Editing an antibody Fv against the RNA-binding protein KhpA

Target, KhpA (possibly a single domain of it): MSRYFDTVNFLVENLVEDKSSFHLESNEKGKSIFIKIIVDETNMGKLIGKNGRIITSIRTLISSIAKKENKIVKIEIKKAG

Starting heavy and light chains, each numbered sequentially: VH: EVQLQQSGAELVKPGASVKLSCTASGFTFTRVNMHWVKQRPEKGLEWIGRIVVRNGEIKYDPKFQDKATITADTSSNTAYLQLSSLTSEDTAVYYCAGRAILEKLYWGQGTTLTVSS VL: DIQMTQSPASLSASVGETVTITCRASGNVYGVLAWYQQKQGKSPQLLVYNAEDLEDGVPSRFSGSGSGTQYSLKINSLQPEDFGSYYCQHDLEPPYTFGGGTKLEIK

Backbone model:
């Protein structure tokens, strides 16, 4: 697992109700790393945050780390099906 | 296989109360988030509220907060919608819709409620 | 609370045509938007979730798009089974409000 995956996982599991209410998927193509946060409906608002502030903060932090390592990390939050 | 089976049609008088049921099968009920939706032909679909079965948290649309009471019974895998002080505006089809954590959404078949003098 | 404004309220089209239904949210819903199809006398059925993700079994002639406050459902090459009512709903936070619906009728 990449350090970006582990960092996102740690942040999400501390923001949501419990570990069973989300799942991470990751895919890497070259310099690009795609992380998909799949969550239960009750946690969608928590992860996005008021005015999107939580998800924006996560993206900003991870992008800063990724730039130093010459990587591009894209983070999506999706509801489970 | 997940199924949501709703109780049968109801014909009730104004001023009465009614309790509609939605029984889940095919997954762990304590992991279900159960929603209730009202449909009058002229108003389309209206979200009433939802119960998170695992912790009992309930949220309502403010429009229904004094009309509807949502409950669940884990021993029978059944969610309930109670409607009070019935008027002709409560005449509608009522759906339950639910999902277990991280699973797909399922709809019940709907229950027709007719409020008539 | 977020209100969903759906247009048009009704639409007549012929088999083979392409139609688009739109939904506007009164505030940002961050792509947490679903589209439902409902045929007369039947329960609603999920078509699209997360604005653009097709539910399993939904034909590829359906597509969702949008971001922020503006979302669309496009139906390419309409088939006879596509006529019915369509609803958007945001799933961001309670109350999870629906749009007013679009009745799609055969011309």
């Amino acid at each position: 697992m990449s350090r970006y995956f582990d960092t996102v996982n740690f942040l999400v599991e501390n923001l949501v109700e419990d570990k069973s209410s989300f799942h991470l998927e990751s895919n890497e193509k070259g310099k690009s790393i795609f992380i998909k946060i799949i969550v239960d409906e009750t946690n969608m608002g928590k992860l996005i945050g008021k005015n999107g502030r939580i998800i924006t903060s996560i993206r900003t932090l991870i992008s800063s780390i990724a730039k130093k390592e010459n990587k591009i990390v894209k983070i999506e939050i999706k509801k489970a099906g | 296989e997940v199924q949501l089976q709703q109780s049968g049609a109801e014909l009730v008088k104004p001023g009465a109360s009614v309790k509609l049921s939605c029984t889940a099968s095919g997954f762990t009920f304590t992991r279900v988030n159960m929603h209730w939706v009202k449909q009058r032909p002229e108003k389309g679909l209206e979200w009433i509220g939802r119960i998170v079965v695992r912790n009992g948290e309930i949220k309502y649309d403010p429009k229904f907060q004094d009309k509807a009471t949502i409950t669940a019974d884990t021993s029978s895998n059944t969610a309930y919608l109670q409607l009070s002080s019935l008027t002709s505006e409560d005449t509608a089809v009522y759906y339950c819709a639910g999902r277990a954590i991280l699973e797909k959404l399922y709809w019940g078949q709907g229950t027709t409620l007719t409020v008539s003098s | 609370d977020i209100q969903m404004t759906q247009s048009p309220a009704s639409l007549s089209a012929s088999v083979g045509e392409t139609v688009t239904i739109t939904c506007r949210a009164s505030g940002n819903v961050y792509g947490v938007l679903a589209w439902y199809q409902q045929k007369q006398g039947k329960s609603p059925q999920l078509l699209v979730y997360n604005a653009e993700d097709l539910e399993d079994g939904v034909p590829s002639r359906f597509s969702g798009s949008g971001s922020g406050t503006q979302y669309s459902l496009k139906i390419n090459s309409l088939q006879p089974e596509d006529f019915g009512s369509y609803y958007c709903q945001h799933d961001l936070e309670p109350p999870y409000t629906f749009g007013g619906g679009t009745k799609l009728e055969i011309k």

All structures and binding outcomes here were predicted by computer rather than measured.

Step 1. Under heavy-chain L102F + K104N, the predicted interface became weaker. L102, in CDR-H3, had rested against the target's S21, F22, I38, V39, D40 and A80. The larger phenylalanine reached H23 but left V39 and D40. K104 had only grazed the target's G81, and asparagine there made no lasting contact. Heavy-chain R99 also lost its salt bridge to the target's E41, which may have contributed, though the cost could not be assigned to either edit. The starting design remained the running best.

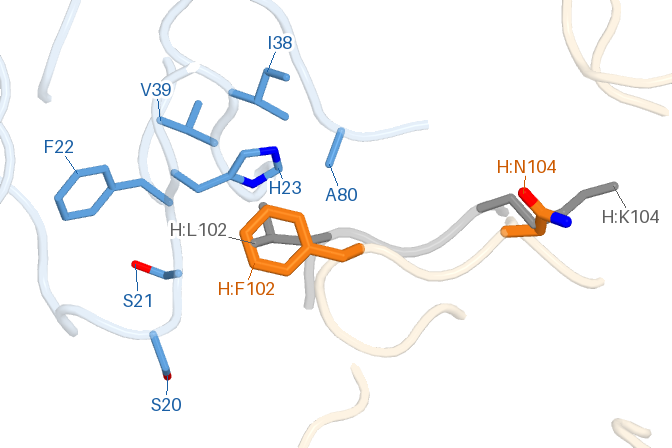
Heavy-chain L102F + K104N near the target's S21, F22, H23, I38 and A80, with old side chains gray, new ones orange and target residues blue. Only one of the repeated predictions is pictured each time, with dashes for its possible hydrogen bonds; some don't hold up in repeat predictions, and the text doesn't count them.

Step 2. Heavy-chain R54F + light-chain D53E, when placed in the running best, shifted predicted binding sharply for the worse. Both original residues had formed salt bridges, R54 in CDR-H2 with the target's E17 and D53 in CDR-L2 with its K78. Phenylalanine cannot pair with an acid, and glutamate keeps the charge of aspartate but holds it farther out. Either change might have mattered, but the variant could not be placed reliably on the target, and it was dropped.

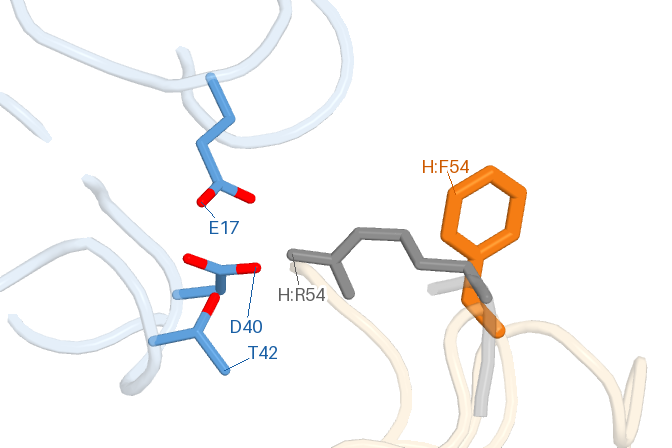
Heavy-chain R54F near the target's E17, D40 and T42.

Step 3. Heavy-chain N33R + K104Y appeared to impair binding severely in the model. N33, in CDR-H1, had hydrogen-bonded to the target's D40 and E41, while K104 lay at the edge of the interface. Arginine might seem a natural partner for those acids, but it is much longer than asparagine and may not have fitted. With no dependable structure for the variant, that remained a guess. Neither edit was kept.

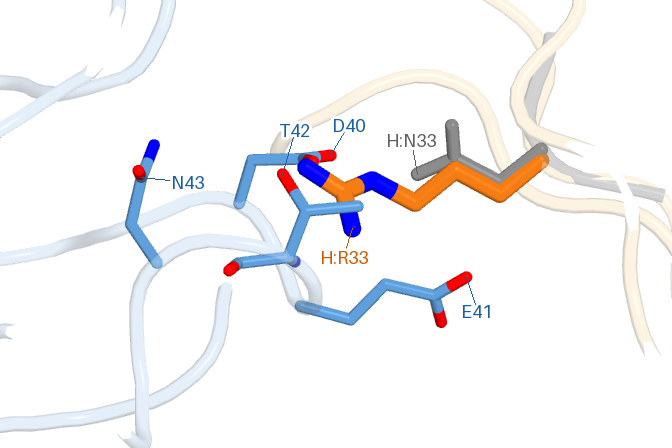
Heavy-chain N33R, laid onto the earlier design's pose, near the target's D40, E41, T42 and N43.

Step 4. Once the binder acquired heavy-chain H35Y + R99F, the complex was predicted to be far less stable. H35 had hydrogen-bonded to the target's E41. R99, in CDR-H3, had formed a salt bridge with that same glutamate and hydrogen bonds to the backbone of A80 and G81. Bulky rings at both positions plausibly crowded this polar site while removing its positive charge. The model settled on no clear binding mode, and the pair was discarded.

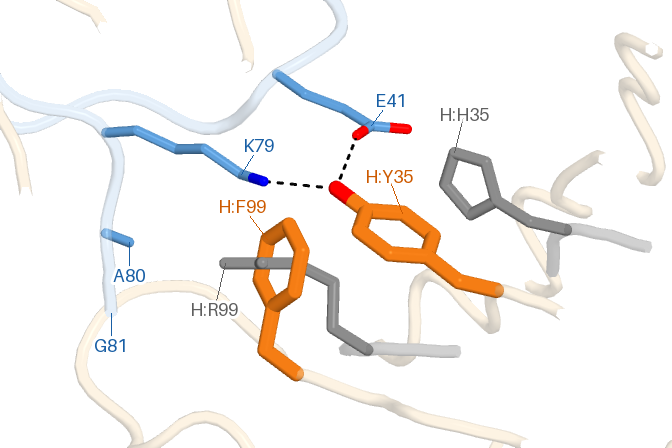
Heavy-chain H35Y + R99F near the target's E41, K79, A80 and G81.

Step 5. Under heavy-chain N55V + light-chain Y49H, predicted affinity moved steeply downward. N55, in CDR-H2, had hydrogen-bonded to the target's E17, which a valine side chain cannot do. The framework residue Y49 had lain against the target's G81, and histidine offered a smaller, more polar surface. The variant's placement was too uncertain to show which change mattered, so the starting design stayed the running best.

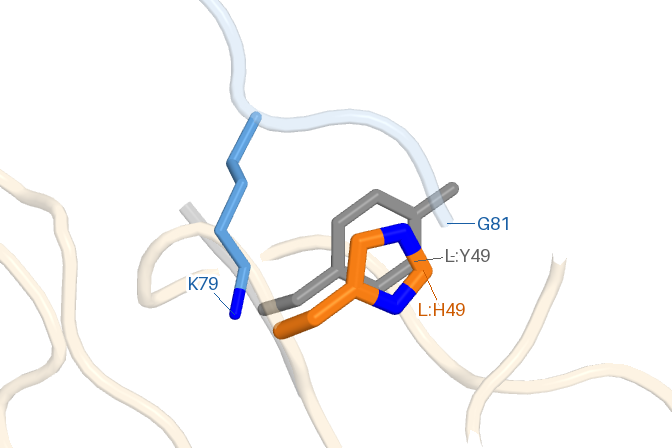
Light-chain Y49H near the target's K79 and G81.

Step 6. With heavy-chain R99K + L102F made, binding was predicted to be better. Lysine kept the hydrogen bonds to the target's A80 and G81 backbone. It gave up the salt bridge to E41, but also no longer sat close to the like-charged K79. E41 instead gained a salt bridge with heavy-chain R50 and a hydrogen bond with light-chain Y96. F102 touched H23 and A80, a narrower patch than leucine had covered. Since L102F had also been part of the setback in step 1, its companion edit seemed to matter, perhaps through this rearrangement of charges. The variant became the running best.

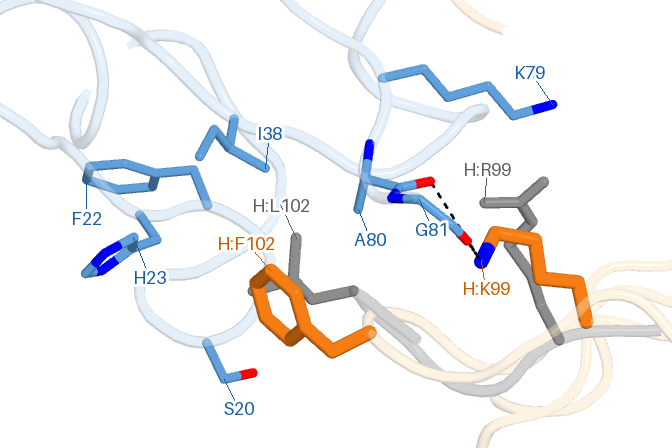
Heavy-chain R99K + L102F near the target's F22, H23, I38, K79, A80 and G81.

Step 7. Under heavy-chain F102D + light-chain Y30R, the modelled interface became much weaker. F102 had lain against the target's H23 and A80. Y30, in CDR-L1, had covered I48 and G52 and hydrogen-bonded to the G52 backbone. Each edit replaced a ring with a charged group, which is costly to bury against largely nonpolar surface. That was a likely explanation, although no trustworthy pose emerged to support it. Both edits were set aside.

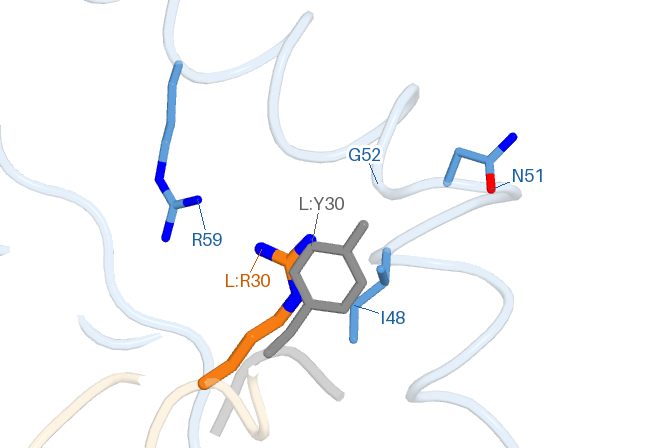
Light-chain Y30R near the target's I48, N51, G52 and R59.

Step 8. Heavy-chain R54Y + light-chain N50E, introduced into the running best, shifted computed binding very unfavorably. By then R54 only brushed the target's E17, whereas N50, in CDR-L2, sat against K78 and K79 and hydrogen-bonded to the K79 backbone. Glutamate looked complementary to the lysines, but it is longer than asparagine and cannot donate a hydrogen bond. The model could not position this variant with confidence, leaving the cause open, and it was not kept.

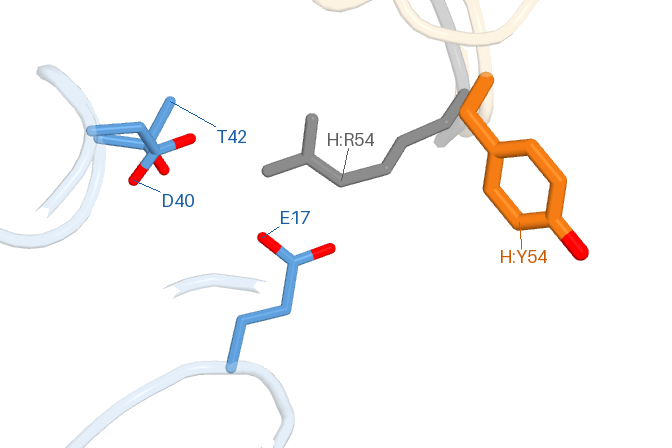
Heavy-chain R54Y, laid onto the earlier design's pose, near the target's E17, D40 and T42.

Step 9. Light-chain Y49F + L92I appeared to have little effect on predicted binding. Phenylalanine met the target's G81 as tyrosine had, and isoleucine, in CDR-L3, met I48 as leucine had. Heavy-chain F102 also picked up contact with F22. The result suggested that the hydroxyl at 49 was dispensable and that 92 tolerated a similar aliphatic shape. The running best was unchanged.

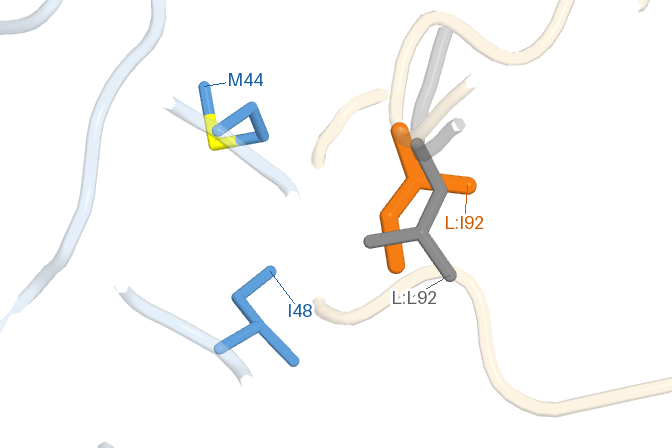
Light-chain L92I near the target's M44 and I48.

Step 10. When the binder acquired light-chain G31K + D91Q, the modelled complex became more stable. Position 31, in CDR-L1, had no persistent target contact before or after. Q91, in CDR-L3, still lay against the target's K79 but lacked aspartate's salt bridge. Elsewhere, heavy-chain F102 extended onto F22 and I38, while heavy-chain K99 lost its hydrogen bond to G81 and light-chain Y96 left E41. Better nonpolar packing may have helped, but these mixed changes did not clearly explain the gain. Both edits were carried forward in the new running best.

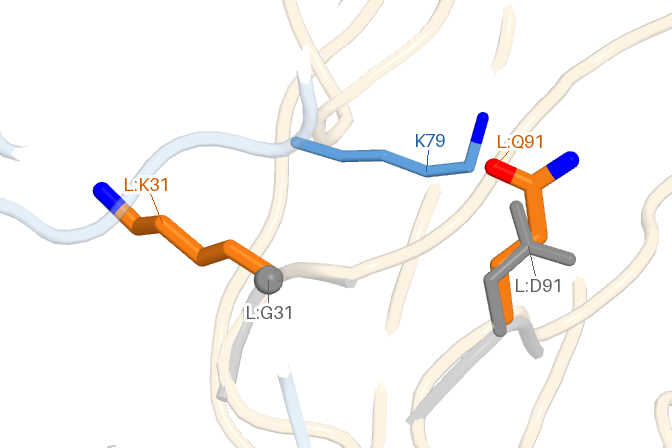
Light-chain G31K + D91Q, shown with the target's K79.

Step 11. Under light-chain N50H + L92F, computed affinity fell a long way. N50 had fitted against the target's K78 and K79, and L92 against I48. Both replacements brought in larger, rigid rings, so crowding was a reasonable inference, consistent with the tolerance of isoleucine at 92. No convincing complex was obtained to separate the edits, and both were dropped.

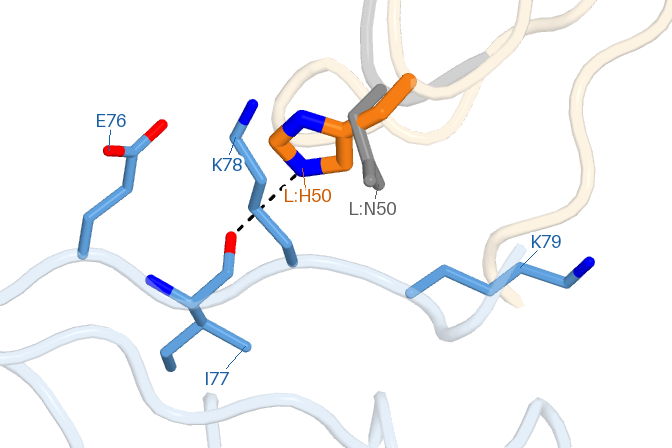
Light-chain N50H near the target's E76, I77, K78 and K79.

Step 12. With heavy-chain L105P + light-chain Y30F made, binding was expected to be comparable. L105, in CDR-H3, had made no regular contact, and proline only skimmed the target's G81. F30 lost tyrosine's hydrogen bond to the G52 backbone but covered I48, N51 and G52, suggesting that the ring mattered more than its hydroxyl. The salt bridge from heavy-chain R50 to E41 also disappeared, without an evident net cost. The running best stayed in place.

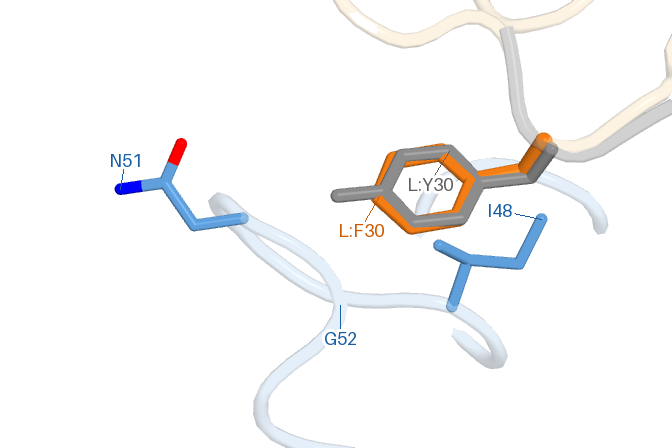
Light-chain Y30F near the target's I48, N51 and G52.

Step 13. Under heavy-chain R31K + light-chain Y49L, the predicted interface became stronger. R31, in CDR-H1, had made only glancing contact with the target's S20, and lysine made none that held. L49 kept the contact with G81, so an aromatic ring seemed unnecessary there. Light-chain Y30 gained a hydrogen bond to the N51 backbone, while heavy-chain N33 lost its hydrogen bond to E41. A subtle reseating of the binder was possible, but the contacts gave no clear cause. The pair entered the running best.

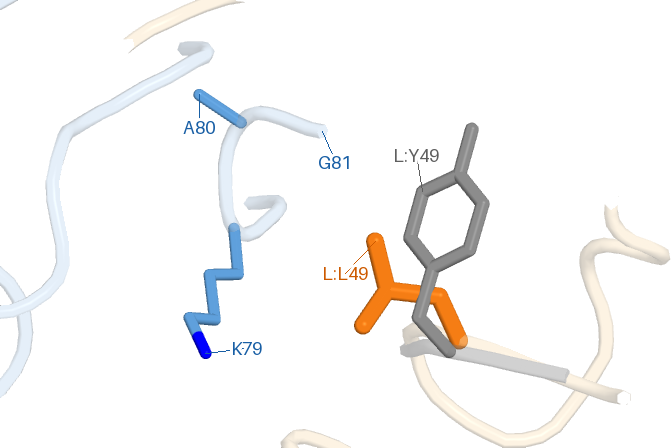
Light-chain Y49L near the target's K79, A80 and G81.

Step 14. Heavy-chain N33S + H35L, when placed in the running best, shifted modelled binding unfavorably. N33 had hydrogen-bonded to the target's D40 and rested against E41, whereas the shorter serine only hydrogen-bonded to E41. Leucine at 35 lost histidine's hydrogen bond to E41 and made no stable contact in its place. Heavy-chain R54 gained a salt bridge with D40, but this apparently did not make up for the poorer fit around the acids. The edits were not kept.

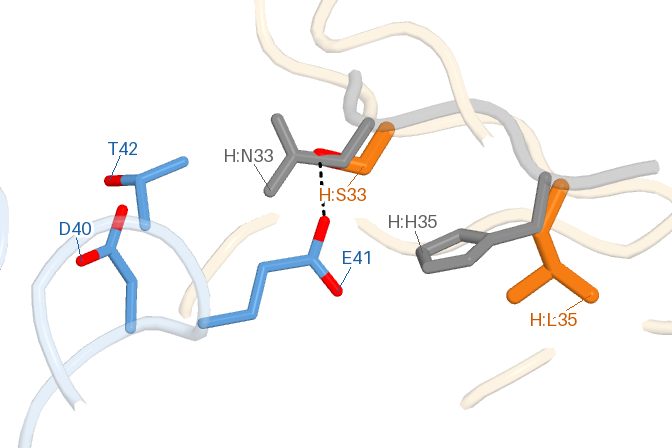
Heavy-chain N33S + H35L near the target's D40, E41 and T42.

Step 15. Light-chain Y30F + Q91D appeared to leave predicted binding about where it was. F30 still covered the target's I48 and G52 but lost the backbone hydrogen bonds to N51 and G52. Restoring aspartate at 91 exchanged a hydrogen bond to K79 for a salt bridge. Heavy-chain N33 also lost its bond to D40, and light-chain L49 its contact with G81. Unless opposing effects cancelled, either residue served at 91, a further reason not to credit D91Q alone for step 10. The running best was retained.

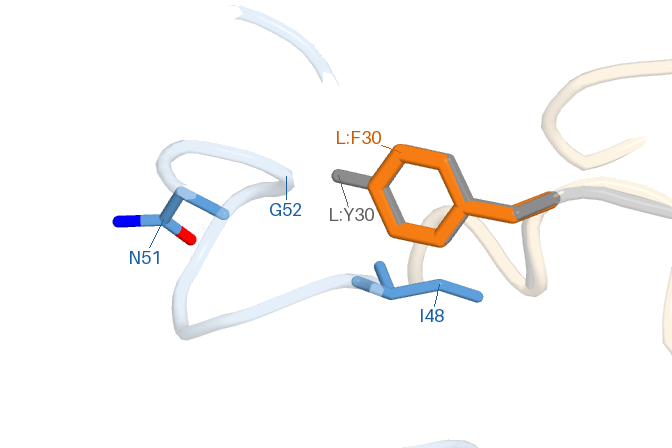
Light-chain Y30F beside the target's I48, N51 and G52.

The best design overall came from step 13 and was predicted to bind far better than the start, with a confidently modelled interface. It carried heavy-chain R31K + R99K + L102F and light-chain G31K + Y49L + D91Q.

Final sequences: VH: EVQLQQSGAELVKPGASVKLSCTASGFTFTKVNMHWVKQRPEKGLEWIGRIVVRNGEIKYDPKFQDKATITADTSSNTAYLQLSSLTSEDTAVYYCAGKAIFEKLYWGQGTTLTVSS VL: DIQMTQSPASLSASVGETVTITCRASGNVYKVLAWYQQKQGKSPQLLVLNAEDLEDGVPSRFSGSGSGTQYSLKINSLQPEDFGSYYCQHQLEPPYTFGGGTKLEIK

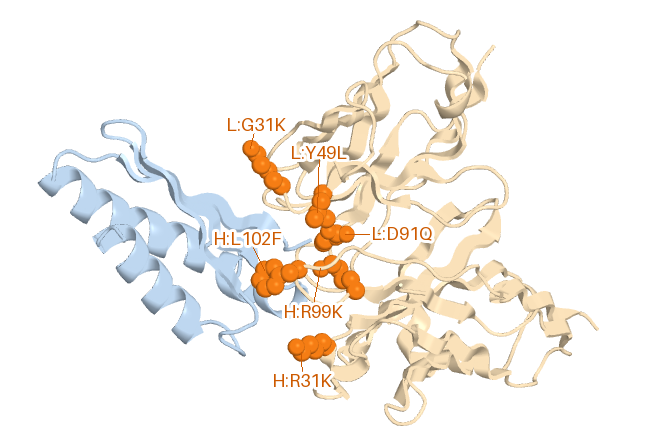
The whole final complex, with the target pale blue, the binder pale orange and the side chains that differ from the start as orange spheres.

The predictions favored polar partners for the target's D40 and E41: heavy-chain N33 and H35 for hydrogen bonds and R50 for a salt bridge, with K99 nearby reaching the A80 backbone. They favored nonpolar cover from heavy-chain I101 on S21 and D40, and from F102, in the company of K99, on F22, H23, I38 and A80.

On the light chain, they favored an aromatic ring at 30 over the target's I48 and G52, and modest aliphatic side chains at 32 and 92 against M44 and I48. Position 49 suited a hydrophobic residue beside G81, with leucine in the best design. The target's K78 and K79 were served by N50, D53 and either glutamine or aspartate at 91.

Because every edit came in a pair, the warnings were tentative. The predictions disfavored variants with charges replacing the rings at heavy-chain 102 and light-chain 30, bulkier residues at heavy-chain 33 and 35 or light-chain 50 and 92, rings at heavy-chain 54 and 99, or fewer polar groups around E41. Offering an opposite charge was not enough in itself, and the designs predicted to bind best kept a close fit in both shape and chemistry.